# Antibody substitutions against sporulation protein YqfC

Target, sporulation protein YqfC: MFVMDELIFDFSVNLPRVLVGGKTGVLDHVKQLLIVTDNNIVAKCGSGYISLSGSDLSIRQLSDERVVVSGEIKTIELFQRER

Starting antibody Fv, numbered sequentially along each chain: VH: QVQLVQSGAEVKKPGSSVKVSCKASGGSLKTYDNSWVRQAPGQGLEWMGWISPFSDDENYAQKFQGRVIITADESSNTAYMELNSLKSEDTAVYYCAKREKEKIGKIYINTYPSKMIWGQGTMVTVSS VL: DIVLTQTPLSLPVSLGDQASISCRSSQSSPYAEPLIQYHWYLQKPGQSPKLLIYKTSNRASGVPDRFSGSGSGTDFTLKISRVEAEDLGVYFCSQLFLGEYTTFGAGTKLELK

Here is the predicted structure of the unmutated complex.
């Protein structure tokens, strides 16, 4: 039996996960969208956060804790809240 | 459409504790972070803290650190604020509050304008 | 903790006056806009605070255009072009982090001379 290494994404629902390709971003494990503007999208994913910055950002799809964003994505930040 | 209903007024002695409840109706407690704000007579608003029901994230104002505990009970759709070691200067109206959100699927979205939904307030009087 | 300093604490006016209220945040936060946002509220006696301005300069629904907000960085201003009787009360600036409220200014009482 072998294990496929490309499937060793951390599937924990407490970790932020984002995939960006071209003009599309896919955010997984999203519980809340905290900020949604054409320049900034900030999502809460369990105890962690994803911040996307760019231009012409818009939400294209929302389903099953997944958010699909379109637009020019220039920066991606994954962070935890300071206590 | 969501309403927050708080427990009734309380009179407490110095050194004791108070636990104020905040029941959500017309929506689920899971929909928001629970914030608590107080206002002493003739004074301004004083943010106390909040807790996130989706994670163990919490943030308390330094003034209240170690004396305040904010909790939520999903089964009763009720949030609680407990303030310990009460002093006369803790006499105030205590508000629970929630930012208005929209739910689409399983995801909650902060809406604009950033309206707060306030409970009716709970007067806590601390006197000897 | 971030401290919001409002000036003045009391602002006596005559009806029809222009009024200006300042809010300055301390710069101790490691975060900035858009993660940090600023709002303005009016609280009338016996009422909960009512939102006037969100995200520095956007008027909430039903707020007259005589109210305007401006500012950037740590310095923010609320202006009332012509004060009316219903504008009297206590004005608060507030800070939000990640869309949730974290602090309030001490308030500015707008009152008749």
């Amino acid at each position: 039996m072998f294990v496929m290494d490309e499937l060793i994404f951390d599937f924990s629902v407490n970790l932020p996960r984002v995939l960006v390709g071209g003009k599309t971003g896919v955010l997984d494990h999203v519980k809340q969208l905290l900020i949604v503007t054409d320049n900034n999208i900030v999502a809460k994913c369990g105890s962690g956060y994803i911040s996307l910055s760019g231009s012409d950002l818009s939400i294209r799809q929302l389903s099953d804790e997944r958010v699909v964003v379109s637009g020019e994505i220039k920066t991606i930040e994954l962070f935890q809240r300071e206590r | 459409q969501v309403q927050l209903v708080q427990s009734g007024a309380e009179v407490k002695k110095p050194g004791s504790s108070v636990k104020v409840s905040c029941k959500a109706s017309g929506g689920s407690l899971k929909t928001y972070d629970n914030s608590w704000v107080r206002q002493a007579p003739g004074q301004g608003l004083e943010w106390m803290g909040w807790i996130s029901p989706f994670s163990d994230d919490e943030n308390y104002a330094q003034k209240f650190q170690g004396r305040v505990i904010i909790t939520a009970d999903e089964s009763s759709n009720t949030a609680y604020m407990e303030l310990n070691s009460l002093k006369s200067e803790d006499t105030a109206v205590y508000y629970c509050a929630k930012r208005e959100k929209e739910k689409i699927g399983k995801i909650y979205i902060n809406t604009y304008p950033s309206k707060m939904i306030w409970g009716q307030g709970t007067m806590v009087t601390v006197s000897s | 903790d971030i401290v919001l300093t409002q000036t003045p604490l009391s602002l006596p006016v005559s009806l029809g006056d222009q009024a200006s209220i300042s809010c300055r945040s301390s710069q101790s936060s490691p975060y900035a806009e858009p993660l940090i946002q600023y709002h303005w509220y009016l609280q009338k006696p016996g009422q909960s605070p009512k939102l006037l301005i969100y995200k520095t300069s956007n008027r909430a629904s039903g707020v007259p255009d005589r109210f305007s907000g401006s500012g950037s960085g740590t310095d923010f201003t609320l202006k009332i072009s012509r004060v009316e009787a219903e504008d009297l009360g206590v004005y608060f600036c507030s800070q939000l982090f990640l869309g949730e409220y974290t602090t309030f200014g001490a308030g500015t009482k707008l009152e008749l001379k």

All structures and binding outcomes here come from computational prediction, not measurement.

## Heavy-chain F to L at position 54 and N to R at 110; light-chain Q to I at 37 and F to M at 97

Versus the baseline, initially the starting design, this candidate is predicted to bind far worse. In the baseline, heavy-chain N110 in CDR-H3 hydrogen-bonds to the backbone of target L33 and L34. Heavy-chain F54 rests against target Q32, light-chain F97 meets target R81, and light-chain Q37 grazes target I35. A long, charged arginine may fit poorly at 110, but the candidate has no reliable pose to show why it suffers.

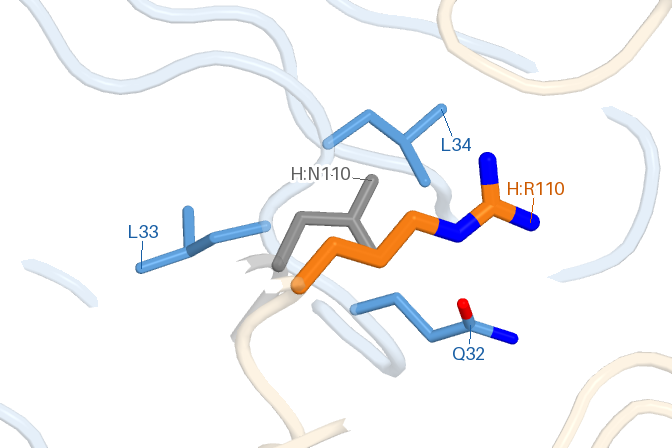
Heavy-chain N to R at position 110 near target Q32, L33 and L34, with the old side chain gray, the new one orange and the target blue. Here and below, any dashes link polar atoms that lie close in one sampled model; only those that persist from model to model count as bonds in the text.

## Heavy-chain D to Q at position 57 and I to Y at 107

This pair is annotated as affinity-reducing in the prediction. Heavy-chain Q57 in CDR-H2 loses the aspartate's hydrogen bond to target Y49. Heavy-chain Y107 trades target E65 for K31, L33, L62 and V67, but its neighbour Y108 loses a backbone bond to target K31. The ring may gain contacts by displacing its own loop.

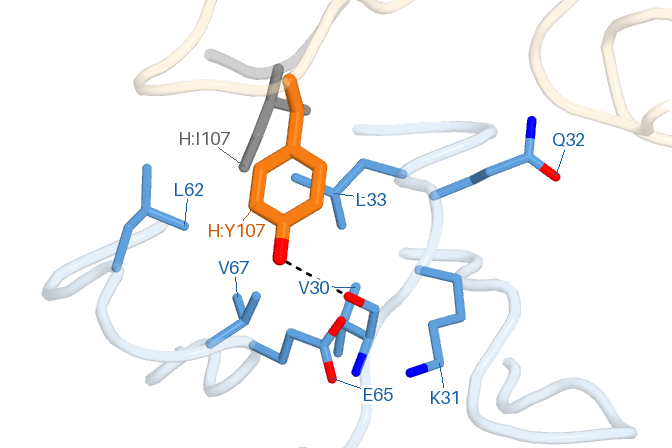
Heavy-chain I to Y at position 107 among target V30, L33, L62 and V67, with the old binder overlaid on the new pose.

## Heavy-chain D to E at position 57, I to V at 104 and Y to R at 108; light-chain L to F at 98

Against YqfC, this candidate is a worse predicted binder than the baseline. Heavy-chain E57 swaps the bond to target Y49 for a salt bridge with K44. Heavy-chain V104 keeps target L62, and heavy-chain R108 keeps its backbone bonds to target K31 and L33. Light-chain F98 adds target R81 to Y49 and F79. Although heavy-chain I107 slips off target V30, the contacts do not clearly explain the decline.

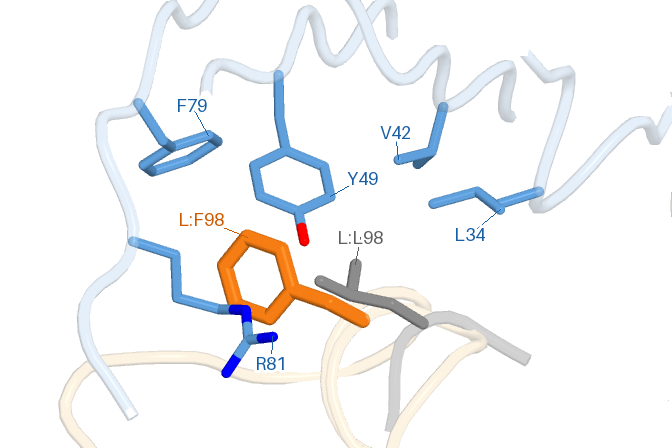
Light-chain L to F at position 98 beside target Y49, F79 and R81.

## Heavy-chain W to D at position 50, K to R at 106 and I to H at 107; light-chain K to Y at 55

Predicted binding trails the baseline's by a wide margin, and no dependable pose emerges. Previously, heavy-chain W50 lay against target R81, heavy-chain K106 against target E65, and light-chain K55 brushed target T37. Heavy-chain I107 touched target V30, Q32 and E65. Replacing two hydrophobic side chains with polar ones plausibly costs packing.

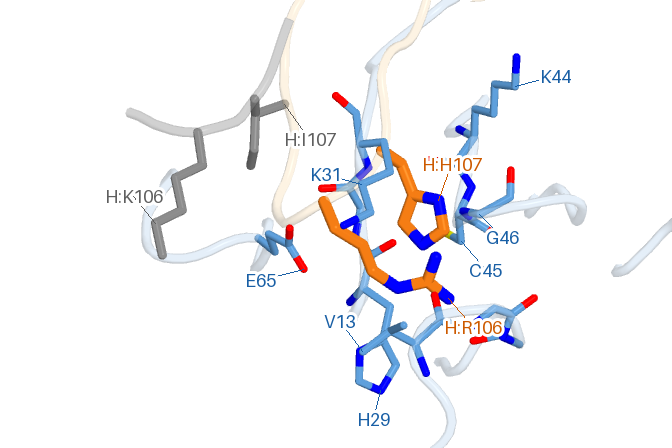
Heavy-chain I to H at position 107 and K to R at 106, overlaid on the earlier pose near target V30, K31 and E65.

## Heavy-chain N to Y at position 59 and I to F at 107

When you put these into the binder, predicted affinity falls sharply. Heavy-chain Y59 reaches target R83, where asparagine only skimmed R81. Heavy-chain F107 finds hydrophobic partners in target L33, L62 and V67, yet heavy-chain Y108 and N110 lose backbone bonds to target K31 and L33, respectively. As with tyrosine, a ring at 107 may disturb the pairing between loop and target strand.

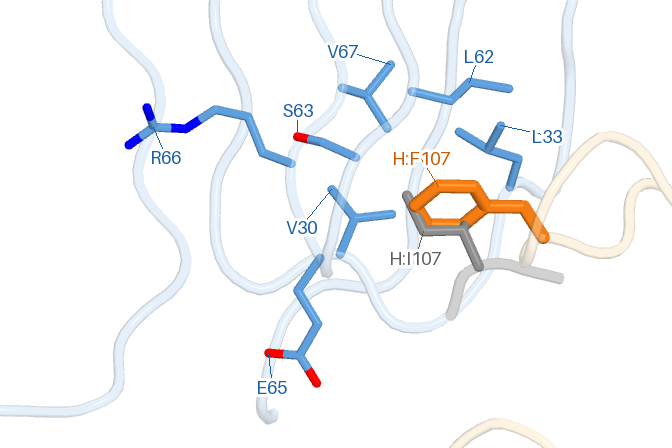
Heavy-chain I to F at position 107 among target V30, L33, L62 and V67.

## Heavy-chain Y to D at position 108 and N to S at 110

Versus the baseline, this pair is predicted to bind much worse, with no trustworthy pose. Both original residues bond to the backbone of the target's K31 to L34 stretch. Backbone atoms survive substitution, but aspartate favors strand geometry less than tyrosine, and the shorter serine may miss target L34.

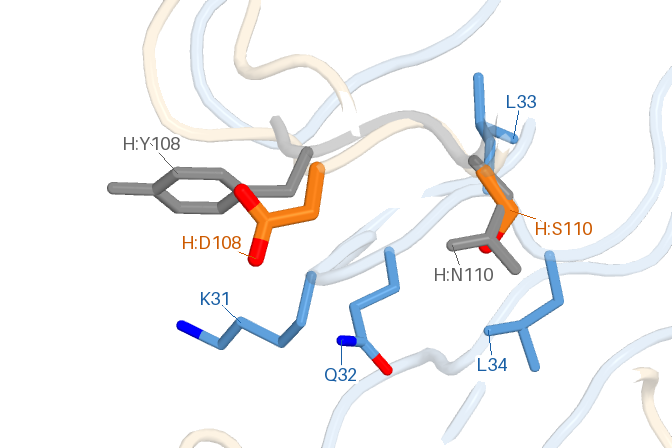
Heavy-chain Y to D at position 108 and N to S at 110 beside target K31 through L34.

## Heavy-chain K to G at position 106; light-chain P to F at 34

The predicted annotation is affinity-enhancing. Heavy-chain G106 gives up most of the lysine's contact with target E65, while neighbouring G105 gains backbone bonds to target D64 and E65. Glycine's flexibility may let the loop settle there. In CDR-L1, light-chain F34 covers target V42 as well as N40, which proline already touched. Either substitution could be responsible, and both enter the new baseline.

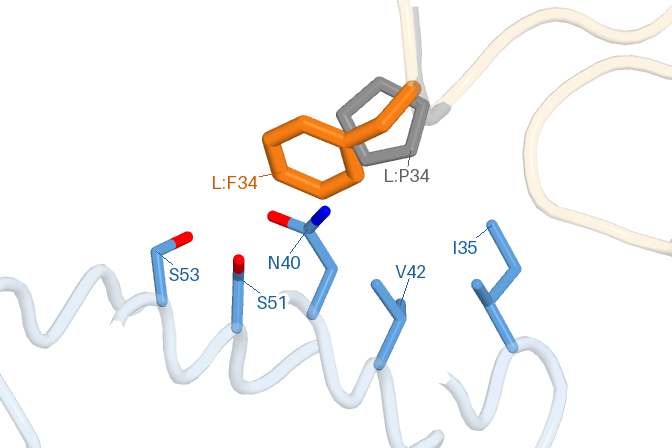
Light-chain P to F at position 34 near target N40 and V42.

## Heavy-chain Y to F at position 108; light-chain A to H at 32

Against YqfC, this candidate is predicted to be about as good as the baseline, which stays in place. Heavy-chain F108 retains both backbone bonds, suggesting that the tyrosine hydroxyl is dispensable. Light-chain H32 hydrogen-bonds to target E77, where alanine made no lasting contact, without evident net benefit.

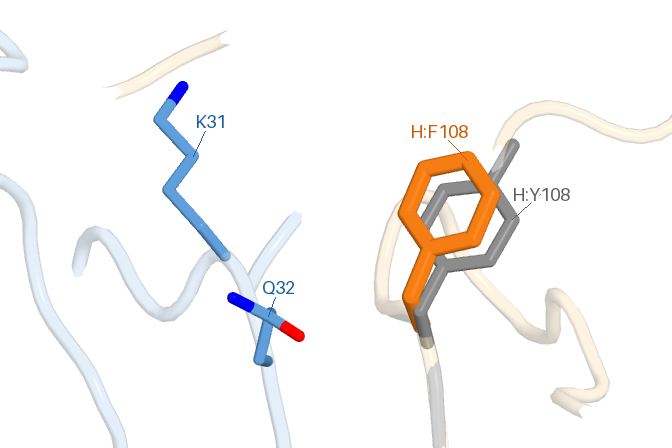
Heavy-chain Y to F at position 108 beside target K31 and Q32.

## Heavy-chain S to G at position 55 and D to Y at 57; light-chain E to D at 100 and Y to R at 101

Computed binding falls far short of the baseline's. In that baseline, heavy-chain S55 and light-chain E100 bond to target K44, and light-chain Y101 bonds to target Y49 and R81. Their replacements lose all these bonds. Heavy-chain Y57 spreads over target L34, I35, V42, Y49 and F79, but the pose shifts and heavy-chain N110 loses its backbone bond to target L33. The added packing apparently cannot compensate.

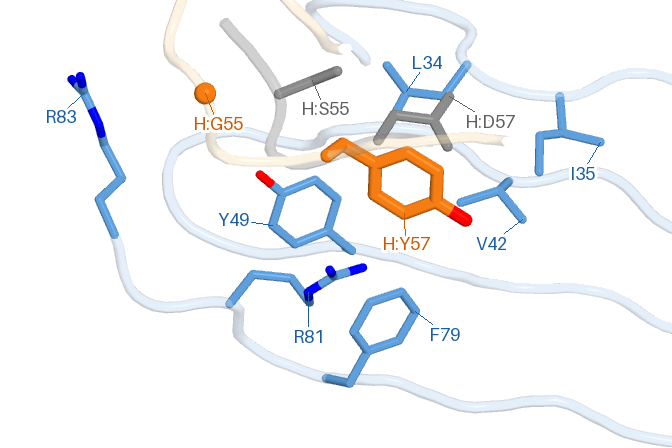
Heavy-chain D to Y at position 57 and S to G at 55 near target Y49, F79 and R83, with the old binder overlaid on the new pose.

## Heavy-chain W to L at position 50 and I to F at 109

With these in the binder, expected affinity falls. Heavy-chain L50 loses the tryptophan's faint contact with target K44. Heavy-chain F109 meets target L33 as isoleucine did, but adjacent N110 stops packing against target L34. The ring may nudge the loop, or the tryptophan may have supported the antibody's own structure.

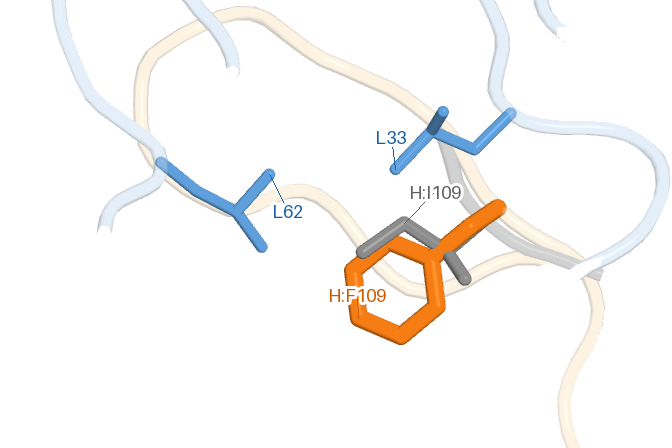
Heavy-chain I to F at position 109 near target L33 and L62.

## Heavy-chain S to N at position 52 and N to K at 110

Versus the baseline, this pair is predicted to bind far worse and cannot be placed reliably. Heavy-chain S52 only grazed target Q32 and K44, whereas heavy-chain N110 was bonded to the target backbone. Lysine, like arginine and serine before it, may be unable to reproduce asparagine's fit, though none is tested alone.

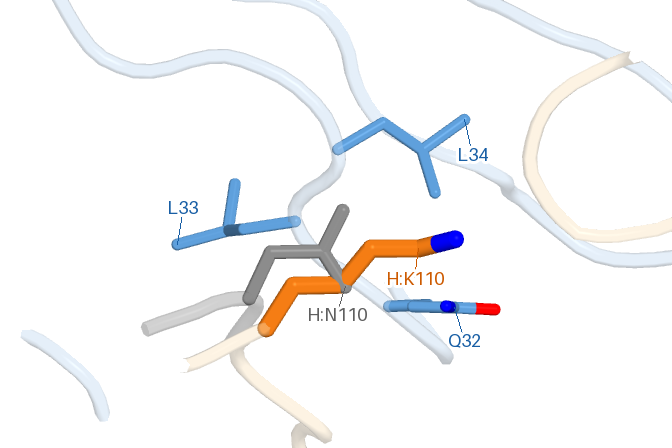
Heavy-chain N to K at position 110 near target Q32, L33 and L34.

## Heavy-chain S to I at position 52 and Y to F at 112; light-chain L to Q at 98 and Y to S at 101

This set is annotated as strongly affinity-reducing in the prediction. Heavy-chain I52 gains packing against target Q32, but heavy-chain F112 lacks the hydroxyl that presumably bonded to target V36. In CDR-L3, polar light-chain Q98 largely leaves target Y49, F79 and R81, and light-chain S101 loses contact. Heavy-chain N110 also loses its hydrogen bonds, so the damage appears widespread.

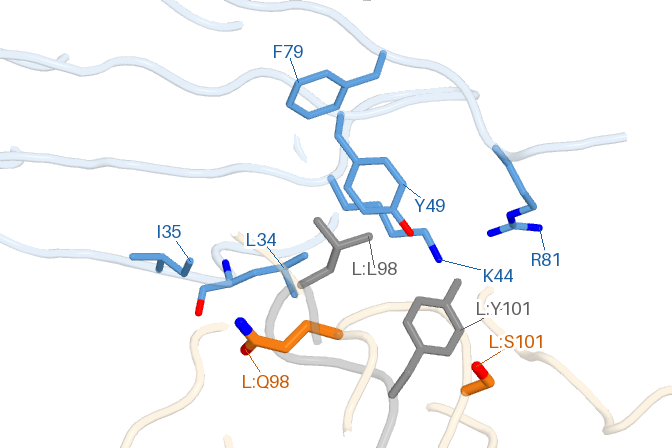
Light-chain L to Q at position 98 and Y to S at 101 near target Y49, F79 and R81.

## Heavy-chain S to G at position 55, I to P at 104 and I to V at 109; light-chain L to F at 35

Against YqfC, this candidate is a much worse predicted binder than the baseline. Heavy-chain G55 cannot make serine's bond to target K44. Heavy-chain P104 still meets target L62, but the smaller V109 only skims target L33. Light-chain F35 keeps target F79 while trading V42 for L34, Y49 and R81. Heavy-chain N110 again loses its backbone bond, suggesting a loosened CDR-H3.

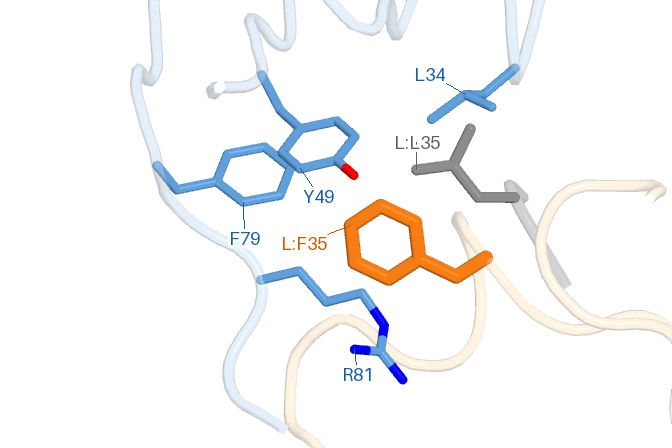
Light-chain L to F at position 35 near target L34, Y49, F79 and R81, with the old binder overlaid on the new pose.

## Heavy-chain S to D at position 55 and K to E at 103

Predicted binding resembles that of the baseline, which is kept. Heavy-chain D55 turns serine's hydrogen bond with target K44 into a salt bridge and also bonds to target Q32. Heavy-chain 103 makes no lasting contact either way. The charges match, but the cost of shedding water may offset the gain.

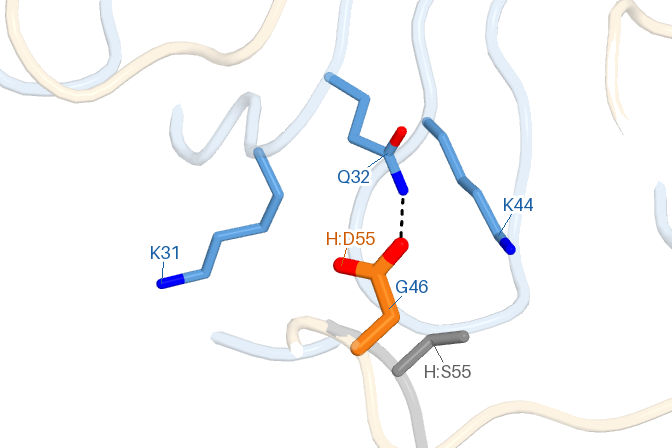
Heavy-chain S to D at position 55 near target Q32 and K44.

## Heavy-chain F to M at position 54, D to T at 57, I to Y at 104 and Y to F at 112

When you introduce these, predicted affinity drops steeply and the pose becomes uncertain. The candidate removes the ring against target Q32, a negative charge near target K44 and R81, and the hydroxyl near target V36, while adding bulk beside target L62. Any of these could contribute.

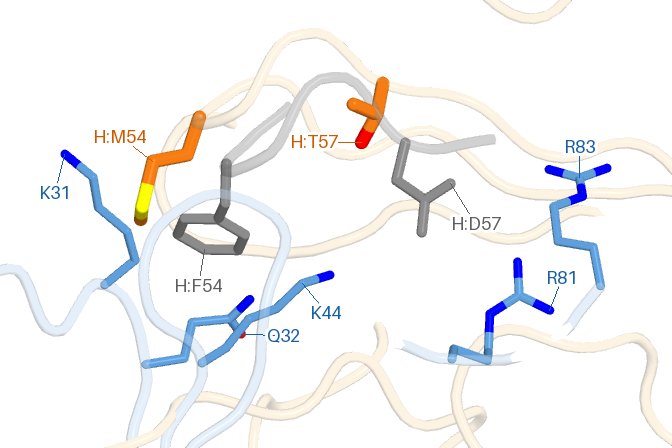
Heavy-chain D to T at position 57 and F to M at 54, overlaid on the earlier pose near target Q32, K44 and R81.

## Heavy-chain K to L at position 101, Y to F at 108 and Y to E at 112; light-chain G to I at 99

Versus the baseline, this set is predicted to bind much worse, without a credible pose. Heavy-chain K101 and Y112 had hydrogen-bonded to target Q32 and V36, respectively, and light-chain G99 lay near target L34 and I35. Since heavy-chain F108 was tolerated earlier, lost hydrogen bonds or crowding by the new isoleucine seem likelier causes.

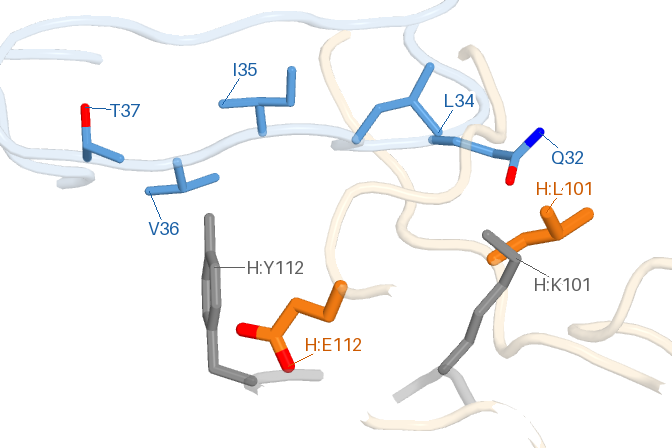
Heavy-chain Y to E at position 112 and K to L at 101, overlaid on the earlier pose near target Q32 and V36.

## Heavy-chain I to E at position 107 and Y to L at 108

The predicted annotation is strongly affinity-reducing. The binder adopts a different pose, with heavy-chain E107 out of contact and L108 merely brushing target D38 and L57, its backbone bonds gone. Isoleucine sat against target Q32, L62 and E65, so glutamate probably faces both hydrophobic surface and a like charge.

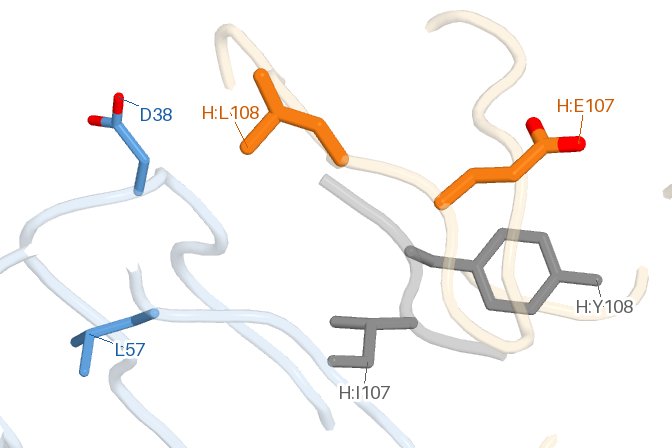
Heavy-chain I to E at position 107 and Y to L at 108 with target D38 and L57, the old binder overlaid on the new pose.

## Heavy-chain S to Y at position 52 and S to D at 55; light-chain A to H at 32 and L to F at 35

Against YqfC, this candidate is a better predicted binder than the baseline. Heavy-chain Y52 lies against target Q32 and K44, which serine only grazed. Heavy-chain D55 forms its salt bridge with target K44 and hydrogen-bonds to target Q32 and the G46 backbone. Light-chain H32 bonds to target E77, and light-chain F35 adds target S51 to V42 and F79.

The last three substitutions each appeared earlier in candidates with no predicted gain. The tyrosine or the combination may therefore matter, but nothing isolates either. All four carry forward.

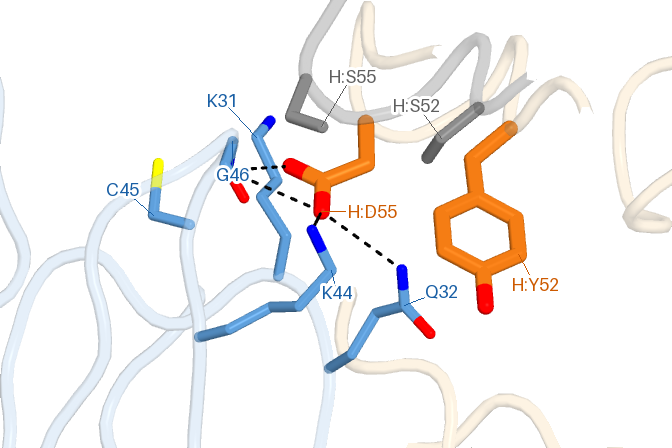
Heavy-chain S to D at position 55 and S to Y at 52 near target Q32, K44 and G46.

## The final design

That candidate is the best overall, with a confidently modelled interface and far better predicted binding than the start. It carries heavy-chain Y52, D55 and G106, and light-chain H32, F34 and F35.

Final sequence: VH: QVQLVQSGAEVKKPGSSVKVSCKASGGSLKTYDNSWVRQAPGQGLEWMGWIYPFDDDENYAQKFQGRVIITADESSNTAYMELNSLKSEDTAVYYCAKREKEKIGGIYINTYPSKMIWGQGTMVTVSS VL: DIVLTQTPLSLPVSLGDQASISCRSSQSSPYHEFFIQYHWYLQKPGQSPKLLIYKTSNRASGVPDRFSGSGSGTDFTLKISRVEAEDLGVYFCSQLFLGEYTTFGAGTKLELK

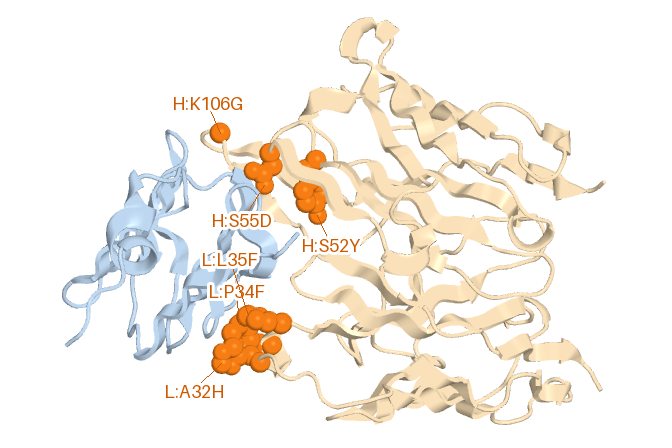
The final complex, with the target pale blue, the binder pale orange and side chains that differ from the start as orange spheres.

## What YqfC wants from a binder

Because substitutions always come in groups, these preferences are inferences. Above all, the predictions favor intact backbone pairing between heavy-chain 108 to 110 and target K31 to L34. That suggests tyrosine or phenylalanine at 108, isoleucine at 109 and asparagine at 110. They also favor heavy-chain isoleucine at 107 against target V30, L33 and L62, and glycine at 106, beside G105's bonds to target D64 and E65.

Around target Q32 and K44, they favor aromatics at heavy-chain 52 and 54, aspartates at heavy-chain 55 and 57, lysine at heavy-chain 101 and glutamate at light-chain 100. The target face bearing N40, V42, Y49 and F79 suits hydrophobic residues at light-chain 34, 35 and 98, with histidine at light-chain 32 reaching target E77.

The predictions disfavor rings or charge at heavy-chain 107, replacing heavy-chain N110, glycine at heavy-chain 55, and extra packing gained at the expense of the backbone pairing.